The starting design was a nanobody (VHH) that sat against its target using CDR2, CDR3, a little of CDR1 and part of its framework. The target was a DUF1573 domain-containing protein from an unclassified Flavobacterium, possibly just one domain of it. All structures and effects on binding here came from computer prediction, not measurement.

Target sequence: MIKRYYITCCLVLTLMSCNSDLTKHKTNIEIQDNNRHYSPILYEQMIELVYKIKNTGKAPLVISDIFTSCACIVINDGTTKMIPIGKEGFIRLSYTASMNIGYAKHHISIFGNFEDNEPRELIFDIHIVPSQLLIKDYEDVFREENLKKGGLKTFIDGDESHKGYYVDE

Starting nanobody: EVQLVESGGGLVQAGESLRLSCAASGSISSNNNMGWYRQPPGKQREGVAAISSRGKTVYAESVKGRFAISKANAKNTVYLQMNSLRPEDTAVYYCKVWEDDDSYWGQGTQVTVSS

Predicted complex (target, then binder):
């Protein structure tokens, strides 16, 4: 009688362990300051973008792929590929304005062990202005704005309120 | 271990079409994602198209409307239909299969588009 009880108990424990392992491997994230609007940049200029993401789920996040919609976006070293429970990580990108002049909107898909098995999206947009003609008009605008500070931080972190100066020529 | 075999590459003229195939063999779950990457001459590898385990597709902007990714789950095979090919599509095309924490690459297939 005792031996049969132990055998039955072991089988139940084995089945419970198998089921719980599957549910412990999925998680989710919160993306800080998504859908960004960057200040205008010059054609062929490069900027760095940093997205902070927080693991809000119950398992470590493992990023299995990062898909970019443009070869103009490169994933940099220092990108966090594994984020412990409750911790933050960074997706570090380089964007080179090598595409068409004007408005551009970009999506970056993050694949990983997400609860719904779907990628998460990083989003930004930006305006690209001509470098040659812009130098002359920027000198005029820059003189008018000498009392104001703009910054490299705005280009790196994104600034939803910033509107660049455009030239028609 | 998972092995990937690409096929369908070759030399074509601008405006023509090609269809790439990538068959995955070995131990792979039904929750895989599959995609196509390419490396143009002298440039870094870039994403072309991907399809999630639930069938969501993503495309590079340079190929939207011209390329179509599809997946045959029963065969663990991903396809890339490439229409209206341009000289700038010339690259080695790589298949990728990935899951939560595992990823596998194919050896690549050359696509050359002459003008």
């Amino acid at each position: 009688m005792i031996k049969r009880y132990y055998i039955t108990c072991c089988l139940v424990l084995t089945l419970m362990s198998c089921n719980s392992d599957l549910t412990k491997h999925k998680t989710n994230i919160e993306i800080q300051d998504n859908n960004r609007h960057y200040s205008p940049i010059l054609y062929e200029q490069m900027i760095e973008l940093v997205y902070k993401i927080k693991n809000t789920g119950k398992a470590p996040l493992v990023i299995s792929d990062i898909f970019t919609s443009c070869a103009c976006i490169v994933i940099n070293d220092g990108t966090t590929k594994m984020i412990p429970i409750g911790k933050e990580g960074f997706i570090r990108l380089s964007y080179t304005a090598s595409m068409n002049i004007g408005y551009a909107k970009h999506h970056i898909s993050i694949f990983g062990n997400f609860e719904d098995n779907e990628p998460r999206e990083l989003i930004f947009d930006i305006h690209i202005v001509p470098s040659q003609l812009l130098i002359k008009d920027y000198e005029d605008v820059f003189r008018e704005e000498n009392l104001k500070k703009g910054g490299l931080k705005t280009f790196i972190d994104g600034d939803e309120s910033h509107k660049g100066y455009y030239v028609d020529e | 271990e998972v092995q990937l075999v690409e096929s369908g590459g070759g030399l074509v003229q601008a405006g023509e079409s090609l269809r790439l195939s990538c068959a995955a063999s070995g131990s792979i779950s039904s929750n895989n994602n599959m995609g196509w990457y390419r490396q143009p001459p002298g440039k870094q590898r870039e994403g072309v198209a991907a399809i999630s385990s639930r069938g969501k597709t993503v495309y590079a902007e340079s190929v939207k409307g011209r390329f179509a990714i599809s997946k045959a789950n029963a065969k663990n095979t991903v396809y890339l239909q490439m229409n209206s090919l341009r000289p700038e599509d010339t690259a080695v095309y790589y298949c990728k299969v990935w899951e939560d924490d595992d990823s596998y690459w194919g050896q690549g297939t050359q696509v050359t588009v002459s003008s």

Numbering runs sequentially along each chain, with no antibody scheme. The binder's Tyr37, Ala50 and Val58 lay against the target's Phe67, while Asn33 and Trp98 covered its Phe111. Around these aromatics, the binder's Tyr37 and Lys96 bonded to the target's Asp65, and Ser52, Arg54 and Lys56 met an acidic stretch containing the target's Asp116, Glu118 and Glu121. Every edit below was made to the binder and compared with the baseline, meaning the best design up to that point.

With Val58 to Ile in CDR2, the first candidate's predicted association with the target improved greatly. Valine had touched only the target's Phe67, whereas isoleucine reached Phe111 too. The extra carbon probably filled space between the rings while keeping valine's branched shape. This became the baseline.

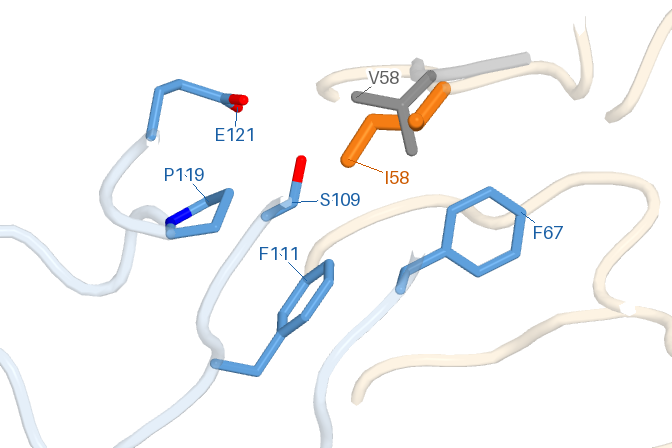
Val58 to Ile near the target's Phe67 and Phe111, with the old side chain gray, the new one orange and target residues blue. Only one of the repeated predictions is pictured each time, with dashes for its possible hydrogen bonds; a bond that most other predictions lack is treated as absent in the text.

The next candidate combined Asn31 to Asp in CDR1, Arg54 to Asn in CDR2 and Glu99 to Asp in CDR3, and the set seemed favorable to predicted binding. Arg54 had hydrogen-bonded to the backbone of the target's Asp116. The shorter Asn54 bonded to its Glu118 instead, while the binder's Ser52 lost its own bond there. Positions 31 and 99 only grazed the target's Asn117 and Ser64, respectively, before and after. No single edit could be credited, and all three were carried forward.

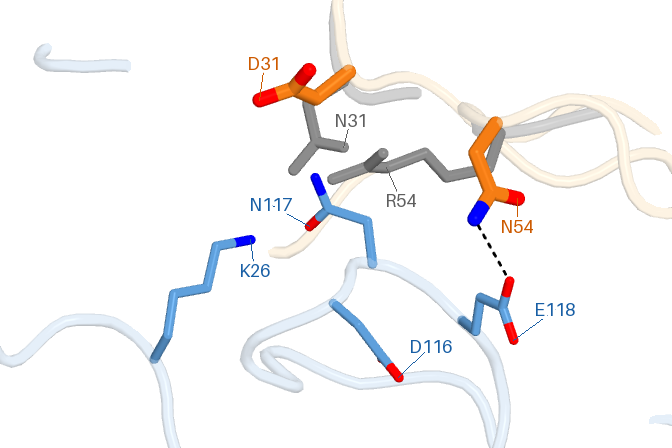
Arg54 to Asn and Asn31 to Asp, with the target's Lys26, Asp116, Asn117 and Glu118.

Asn33 to Trp in CDR1 was classed as strongly affinity-reducing in the prediction. Tryptophan kept the contact with the target's Phe111, reached Pro119 and bonded to the backbone of Asn117, but the pose shifted. The binder's Ala50 left Phe67, and Lys56 traded its salt bridge with Glu121 for one with Glu118. The large ring apparently fitted only by displacing the rest of the interface, and it was dropped.

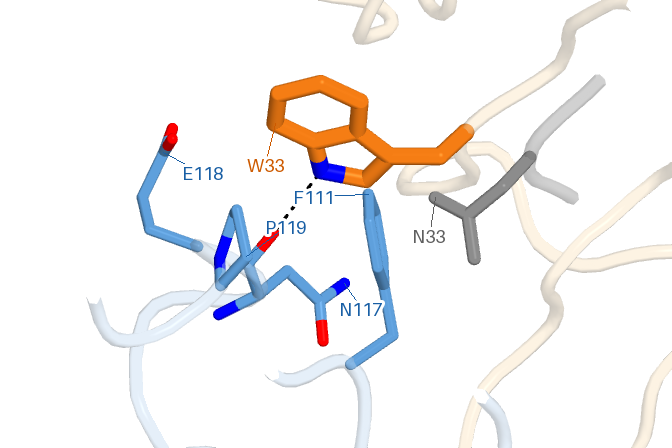
Asn33 to Trp beside the target's Phe111, Asn117 and Pro119.

Taken alone, the Ile58 to Lys variant was expected to bind far less tightly than the baseline. Lysine stayed on the target's Phe67 but gave up Phe111, touching Ser109 and pairing with Glu121, which the binder's Lys56 then lost. In effect, a salt bridge changed hands at the likely cost of good hydrophobic packing. Ile58 stayed.

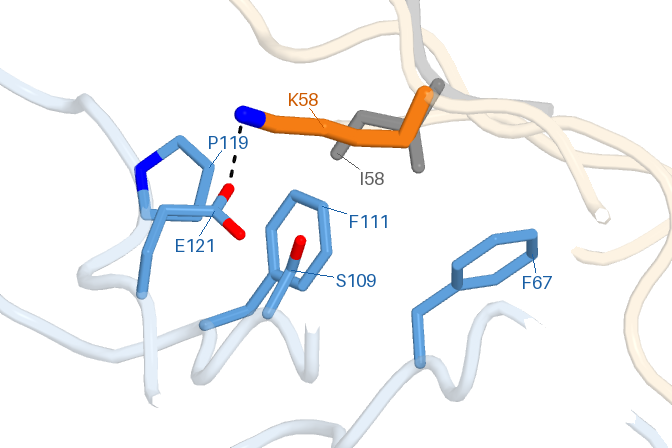
Ile58 to Lys among the target's Phe67, Ser109, Phe111 and Glu121.

Swapping Ser30 to Tyr in CDR1 left a much weaker predicted binder, so it was not kept. Neither residue had a steady contact with the target, yet the bridge from the binder's Lys56 to the target's Glu121 disappeared. An indirect effect on the loops was possible, but the local contacts offered no explanation.

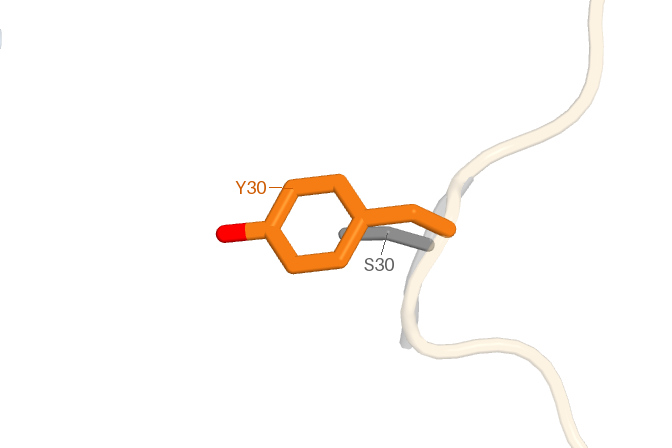
Ser30 to Tyr, with the old binder laid onto the new pose and no target residue close enough to draw.

With Gly55 to Asp in CDR2, the modelled association seemed to hold. Neither residue engaged the target consistently, which may be why an added negative charge was tolerated in a loop facing acidic residues. The baseline kept its glycine.

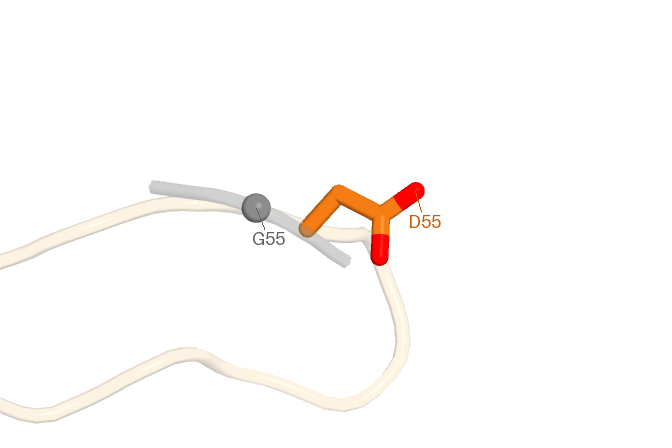
Gly55 to Asp, with no target residue near enough to be shown.

Asn33 to Lys, placed in the baseline, appeared highly unfavorable to predicted binding and was discarded. Asparagine had rested on the target's Phe111, but with lysine the complex could not be placed reliably, so there were no new contacts to interpret. Together with the tryptophan result, this suggested limited room for a large side chain.

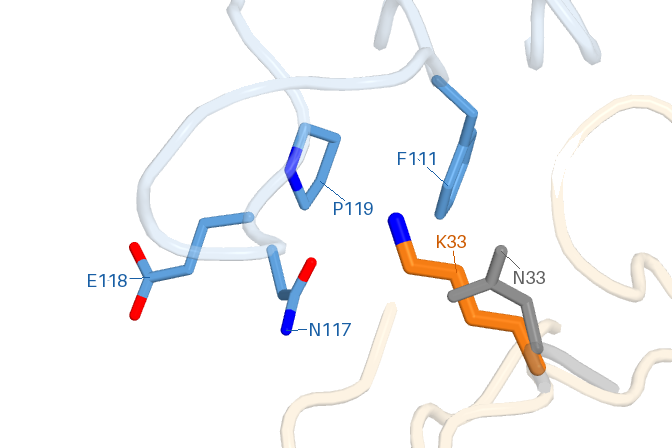
Asn33 to Lys, with the variant laid onto the earlier design's pose near the target's Phe111 and Glu118.

Ser53 to Leu in CDR2 came out as affinity-neutral in the prediction. Serine had just brushed the target's Asn117, and leucine made fuller contact with it. A hydrophobic side chain presumably gained little against a polar loop residue, and the baseline was unchanged.

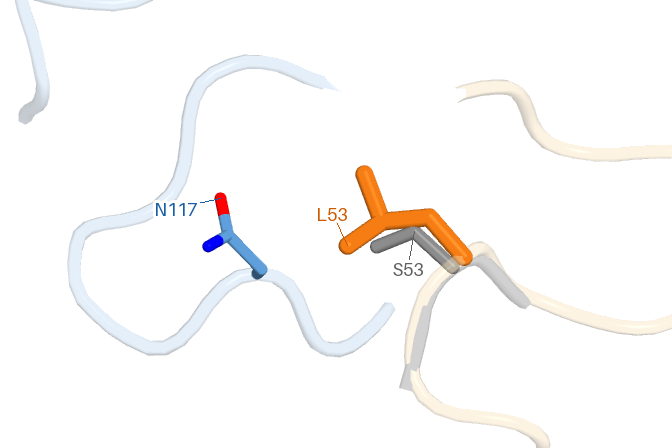
Ser53 to Leu next to the target's Asn117.

On its own, the Ser30 to Ile variant was predicted to bind about as tightly as the baseline, and it was not adopted. Position 30 still made no lasting contact, although the binder's Asp100 picked up the target's Thr23. The earlier penalty for tyrosine evidently did not extend to every larger residue.

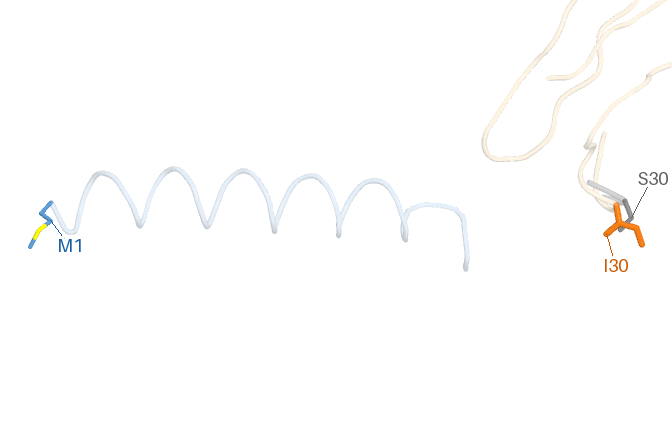
Ser30 to Ile, shown with the target's Met1.

Swapping in Ser29 to Thr, Asp31 to Gln and Asp99 to Gln together gave a far weaker predicted binder. Position 29 stayed clear of the target, Gln31 skimmed its Lys26 as well as Asn117, and position 99 lost its faint contact with Ser64. The larger losses were elsewhere: the binder's Lys56 and Asp100 lost their salt bridges to the target's Glu121 and Lys26, and Glu61 lost its backbone hydrogen bond to the target's Ser69. This candidate could not show which edit was responsible, and none was kept.

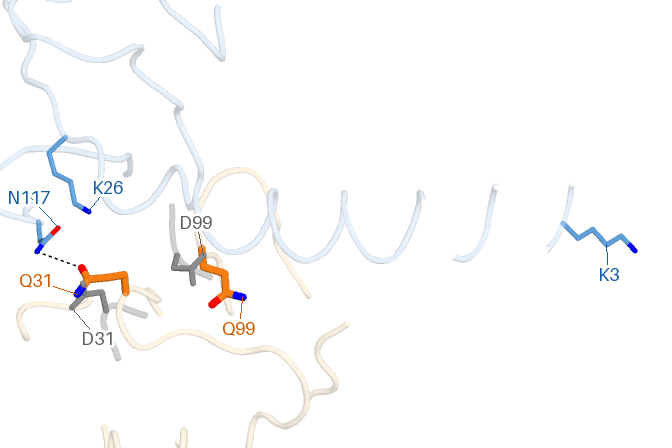
Asp31 to Gln and Asp99 to Gln, with the target's Lys3, Lys26 and Asn117.

With Ile58 to Trp, the computed association deteriorated sharply. Tryptophan still touched the target's Phe67 and Phe111, added Asp65 and Asn117, and hydrogen-bonded to Ser64, but it did so in a different pose. The space that suited isoleucine was probably too small for an indole ring, so the longer contact list described a rearranged complex. Isoleucine was retained.

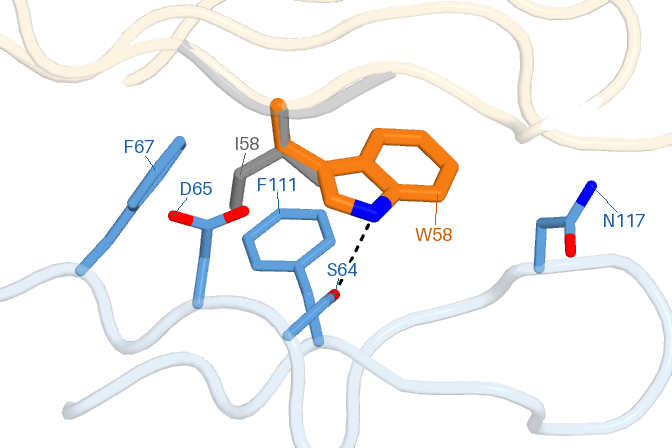
Ile58 to Trp, with the old binder laid onto the new pose by the target's Ser64, Asp65, Phe67 and Phe111.

Asp102 to Lys in CDR3 seemed inconsequential for predicted binding. Neither side chain held a contact with the target, consistent with a position exposed enough to accept a charge reversal. The baseline stood.

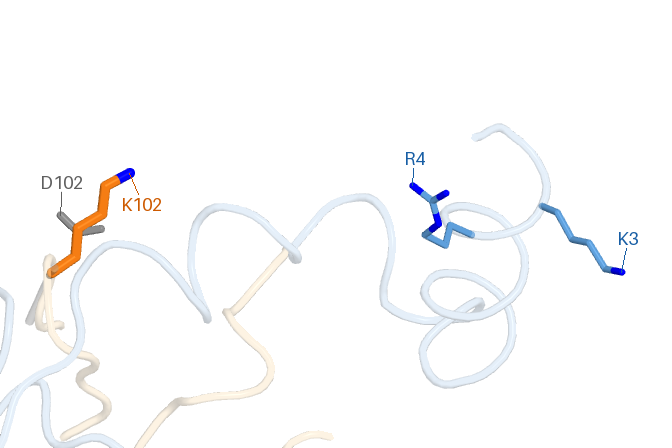
Asp102 to Lys, shown with the target's Lys3 and Arg4.

The candidate carrying Asn54 to Leu, Asp100 to Tyr and Asp102 to Tyr was classed as strongly reducing predicted affinity. Leu54 lay against the target's Asn117 and Glu118 but could not make asparagine's hydrogen bond. Tyr100 rested on its Gly112 and Asn113 without aspartate's salt bridge to Lys26, and position 102 remained out of contact. Trading polar bonds for plain packing was a plausible cause, though the edits were not separated. All were dropped.

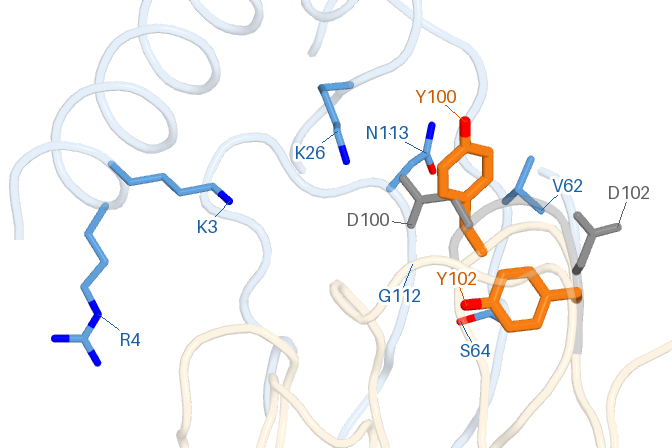
Asp100 to Tyr and Asp102 to Tyr, with target residues including Lys26, Gly112 and Asn113.

Taken together, Ser53 to Gln, Asn54 to Asp and Tyr59 to His, all in CDR2, were expected to bind less tightly than the baseline. Gln53 grazed the target's Asn117 as serine had, and His59 lost tyrosine's light contact with its Phe67 and Ser69. Asp54 put a negative charge beside the target's Glu118, where there had been a hydrogen bond. Repulsion was the natural suspect, but it was not tested alone. The set was not kept.

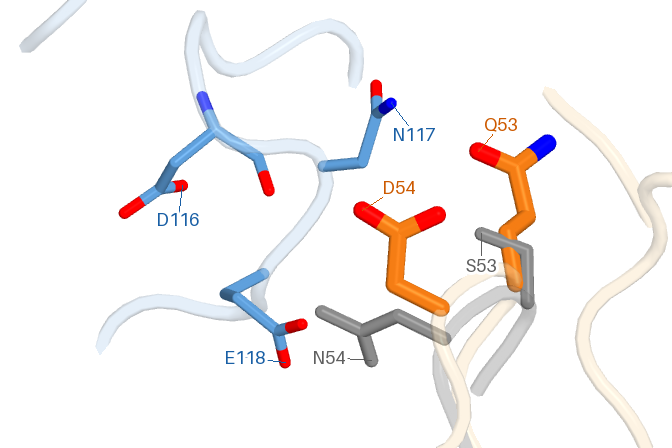
Asn54 to Asp and Ser53 to Gln near the target's Asp116, Asn117 and Glu118.

Swapping Asn54 to Lys made a stronger predicted binder. Lysine gave up the direct hydrogen bond to the target's Glu118 and lay along Asn117 and Glu118, while the binder's Ser52 regained its bond to Glu118. A positive charge likely suited this acidic loop, even though no salt bridge appeared. Charge may not have been the whole story, since Arg54 had been replaced earlier in a set that improved the prediction. This candidate became the baseline.

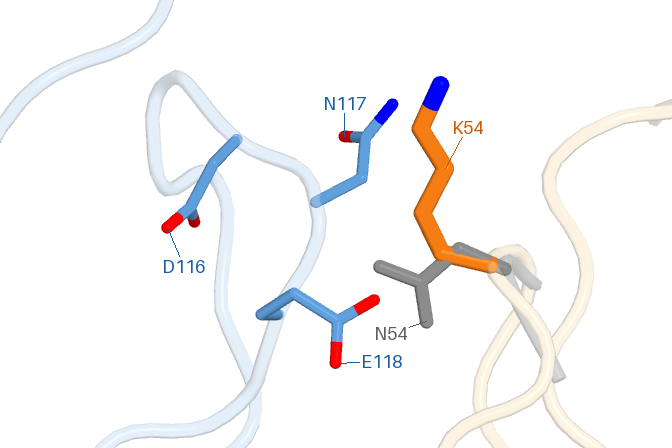
Asn54 to Lys beside the target's Asp116, Asn117 and Glu118.

With Asp99 to Gln alone, the predicted association worsened greatly. Both residues made only glancing contact with the target's Ser64, but the binder's Asp100 came off the target's Asn113 and Glu61 stopped packing against its Ser69. Asp99 may have helped set the shape of CDR3, although the contacts did not establish that. The edit could also have contributed to the earlier three-edit loss that included it. Asp99 stayed.

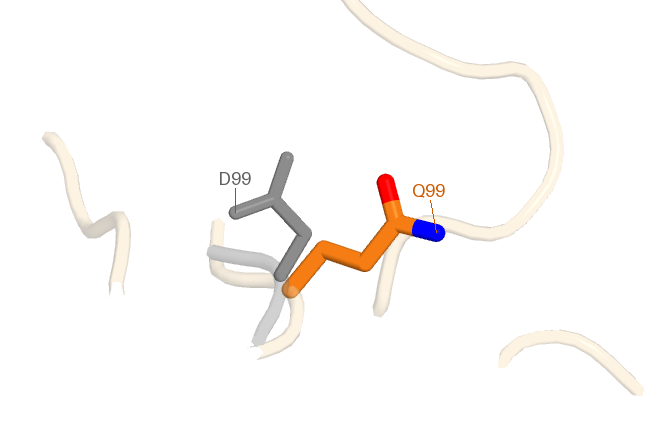
Asp99 to Gln, with no target residue within drawing range.

Asp101 to Ser in CDR3 appeared to make no real difference to modelled binding. Neither residue had a stable partner on the target, so this charge was probably dispensable. The baseline remained as it was.

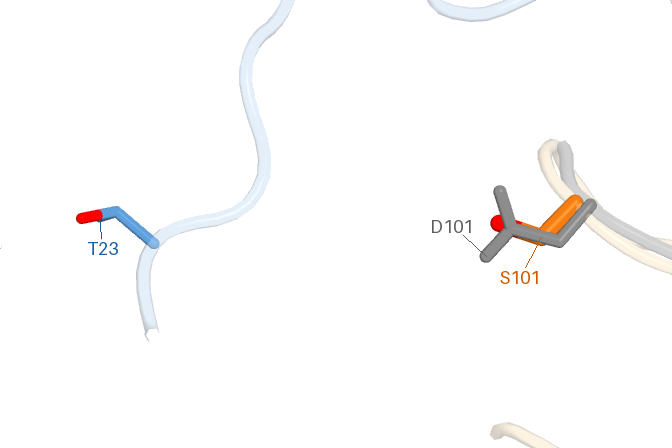
Asp101 to Ser, shown with the target's Thr23.

Asp100 to Ser was classed as affinity-reducing in the prediction. Aspartate had formed a salt bridge with the target's Lys26 and rested on Asn113, whereas serine touched only Thr23. A new hydrogen bond from the binder's Asp101 to Thr23 apparently did not make up for the lost charge pair, so Asp100 was kept.

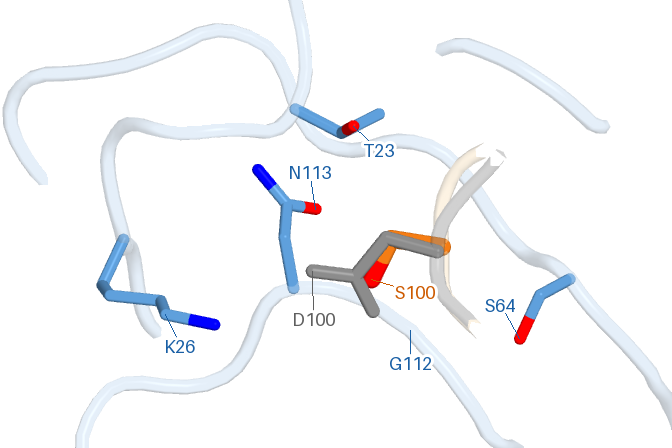
Asp100 to Ser near the target's Thr23, Lys26 and Asn113.

The best design overall was therefore the Asn54 to Lys candidate, which carried Asp31, Lys54, Ile58 and Asp99 as its changes from the start. It was predicted to bind far better than the starting nanobody, with a confidently modelled interface.

Final nanobody: EVQLVESGGGLVQAGESLRLSCAASGSISSDNNMGWYRQPPGKQREGVAAISSKGKTIYAESVKGRFAISKANAKNTVYLQMNSLRPEDTAVYYCKVWDDDDSYWGQGTQVTVSS

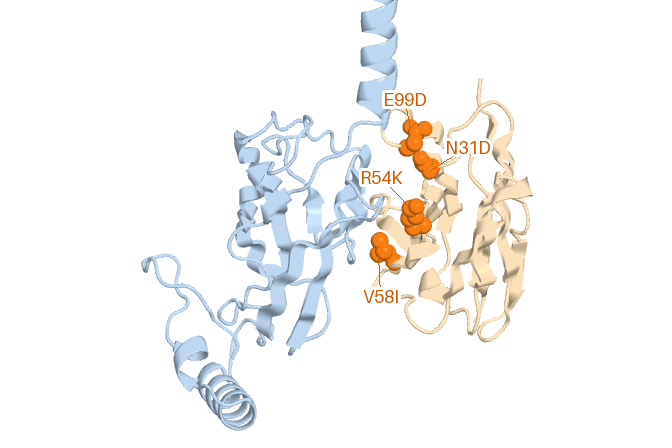
The whole final complex, with the target pale blue, the binder pale orange and side chains that differ from the start as orange spheres.

For this target, the predictions favored close, moderately sized packing on its Phe67 and Phe111. Isoleucine at binder position 58 spanned both rings, and the compact Asn33 did better than tryptophan or lysine. Tyr37, Ala50 and Trp98 completed that core, while Tyr37 and Lys96 bonded to the target's Asp65, and Glu46 and Glu61 met its Ala71 and Ser69. Those supporting residues were never varied, so their importance was inferred from contacts alone.

Around the core, the predictions favored matching the target's charges: Lys54 and the hydrogen-bonding Ser52 by its Glu118, Lys56 against its Glu121, and Asp100 against its Lys26. Aspartate was also preferred to glutamine at binder position 99, despite little direct contact. Positions 53, 55, 101 and 102 tolerated the single edits tried, without benefit. The things to avoid were bulky or positively charged residues at 33 and 58, tyrosine at 30, loss of the acids at 99 and 100 and, less certainly, an acid or leucine at 54. Extra contacts did not help when they came with a displaced pose.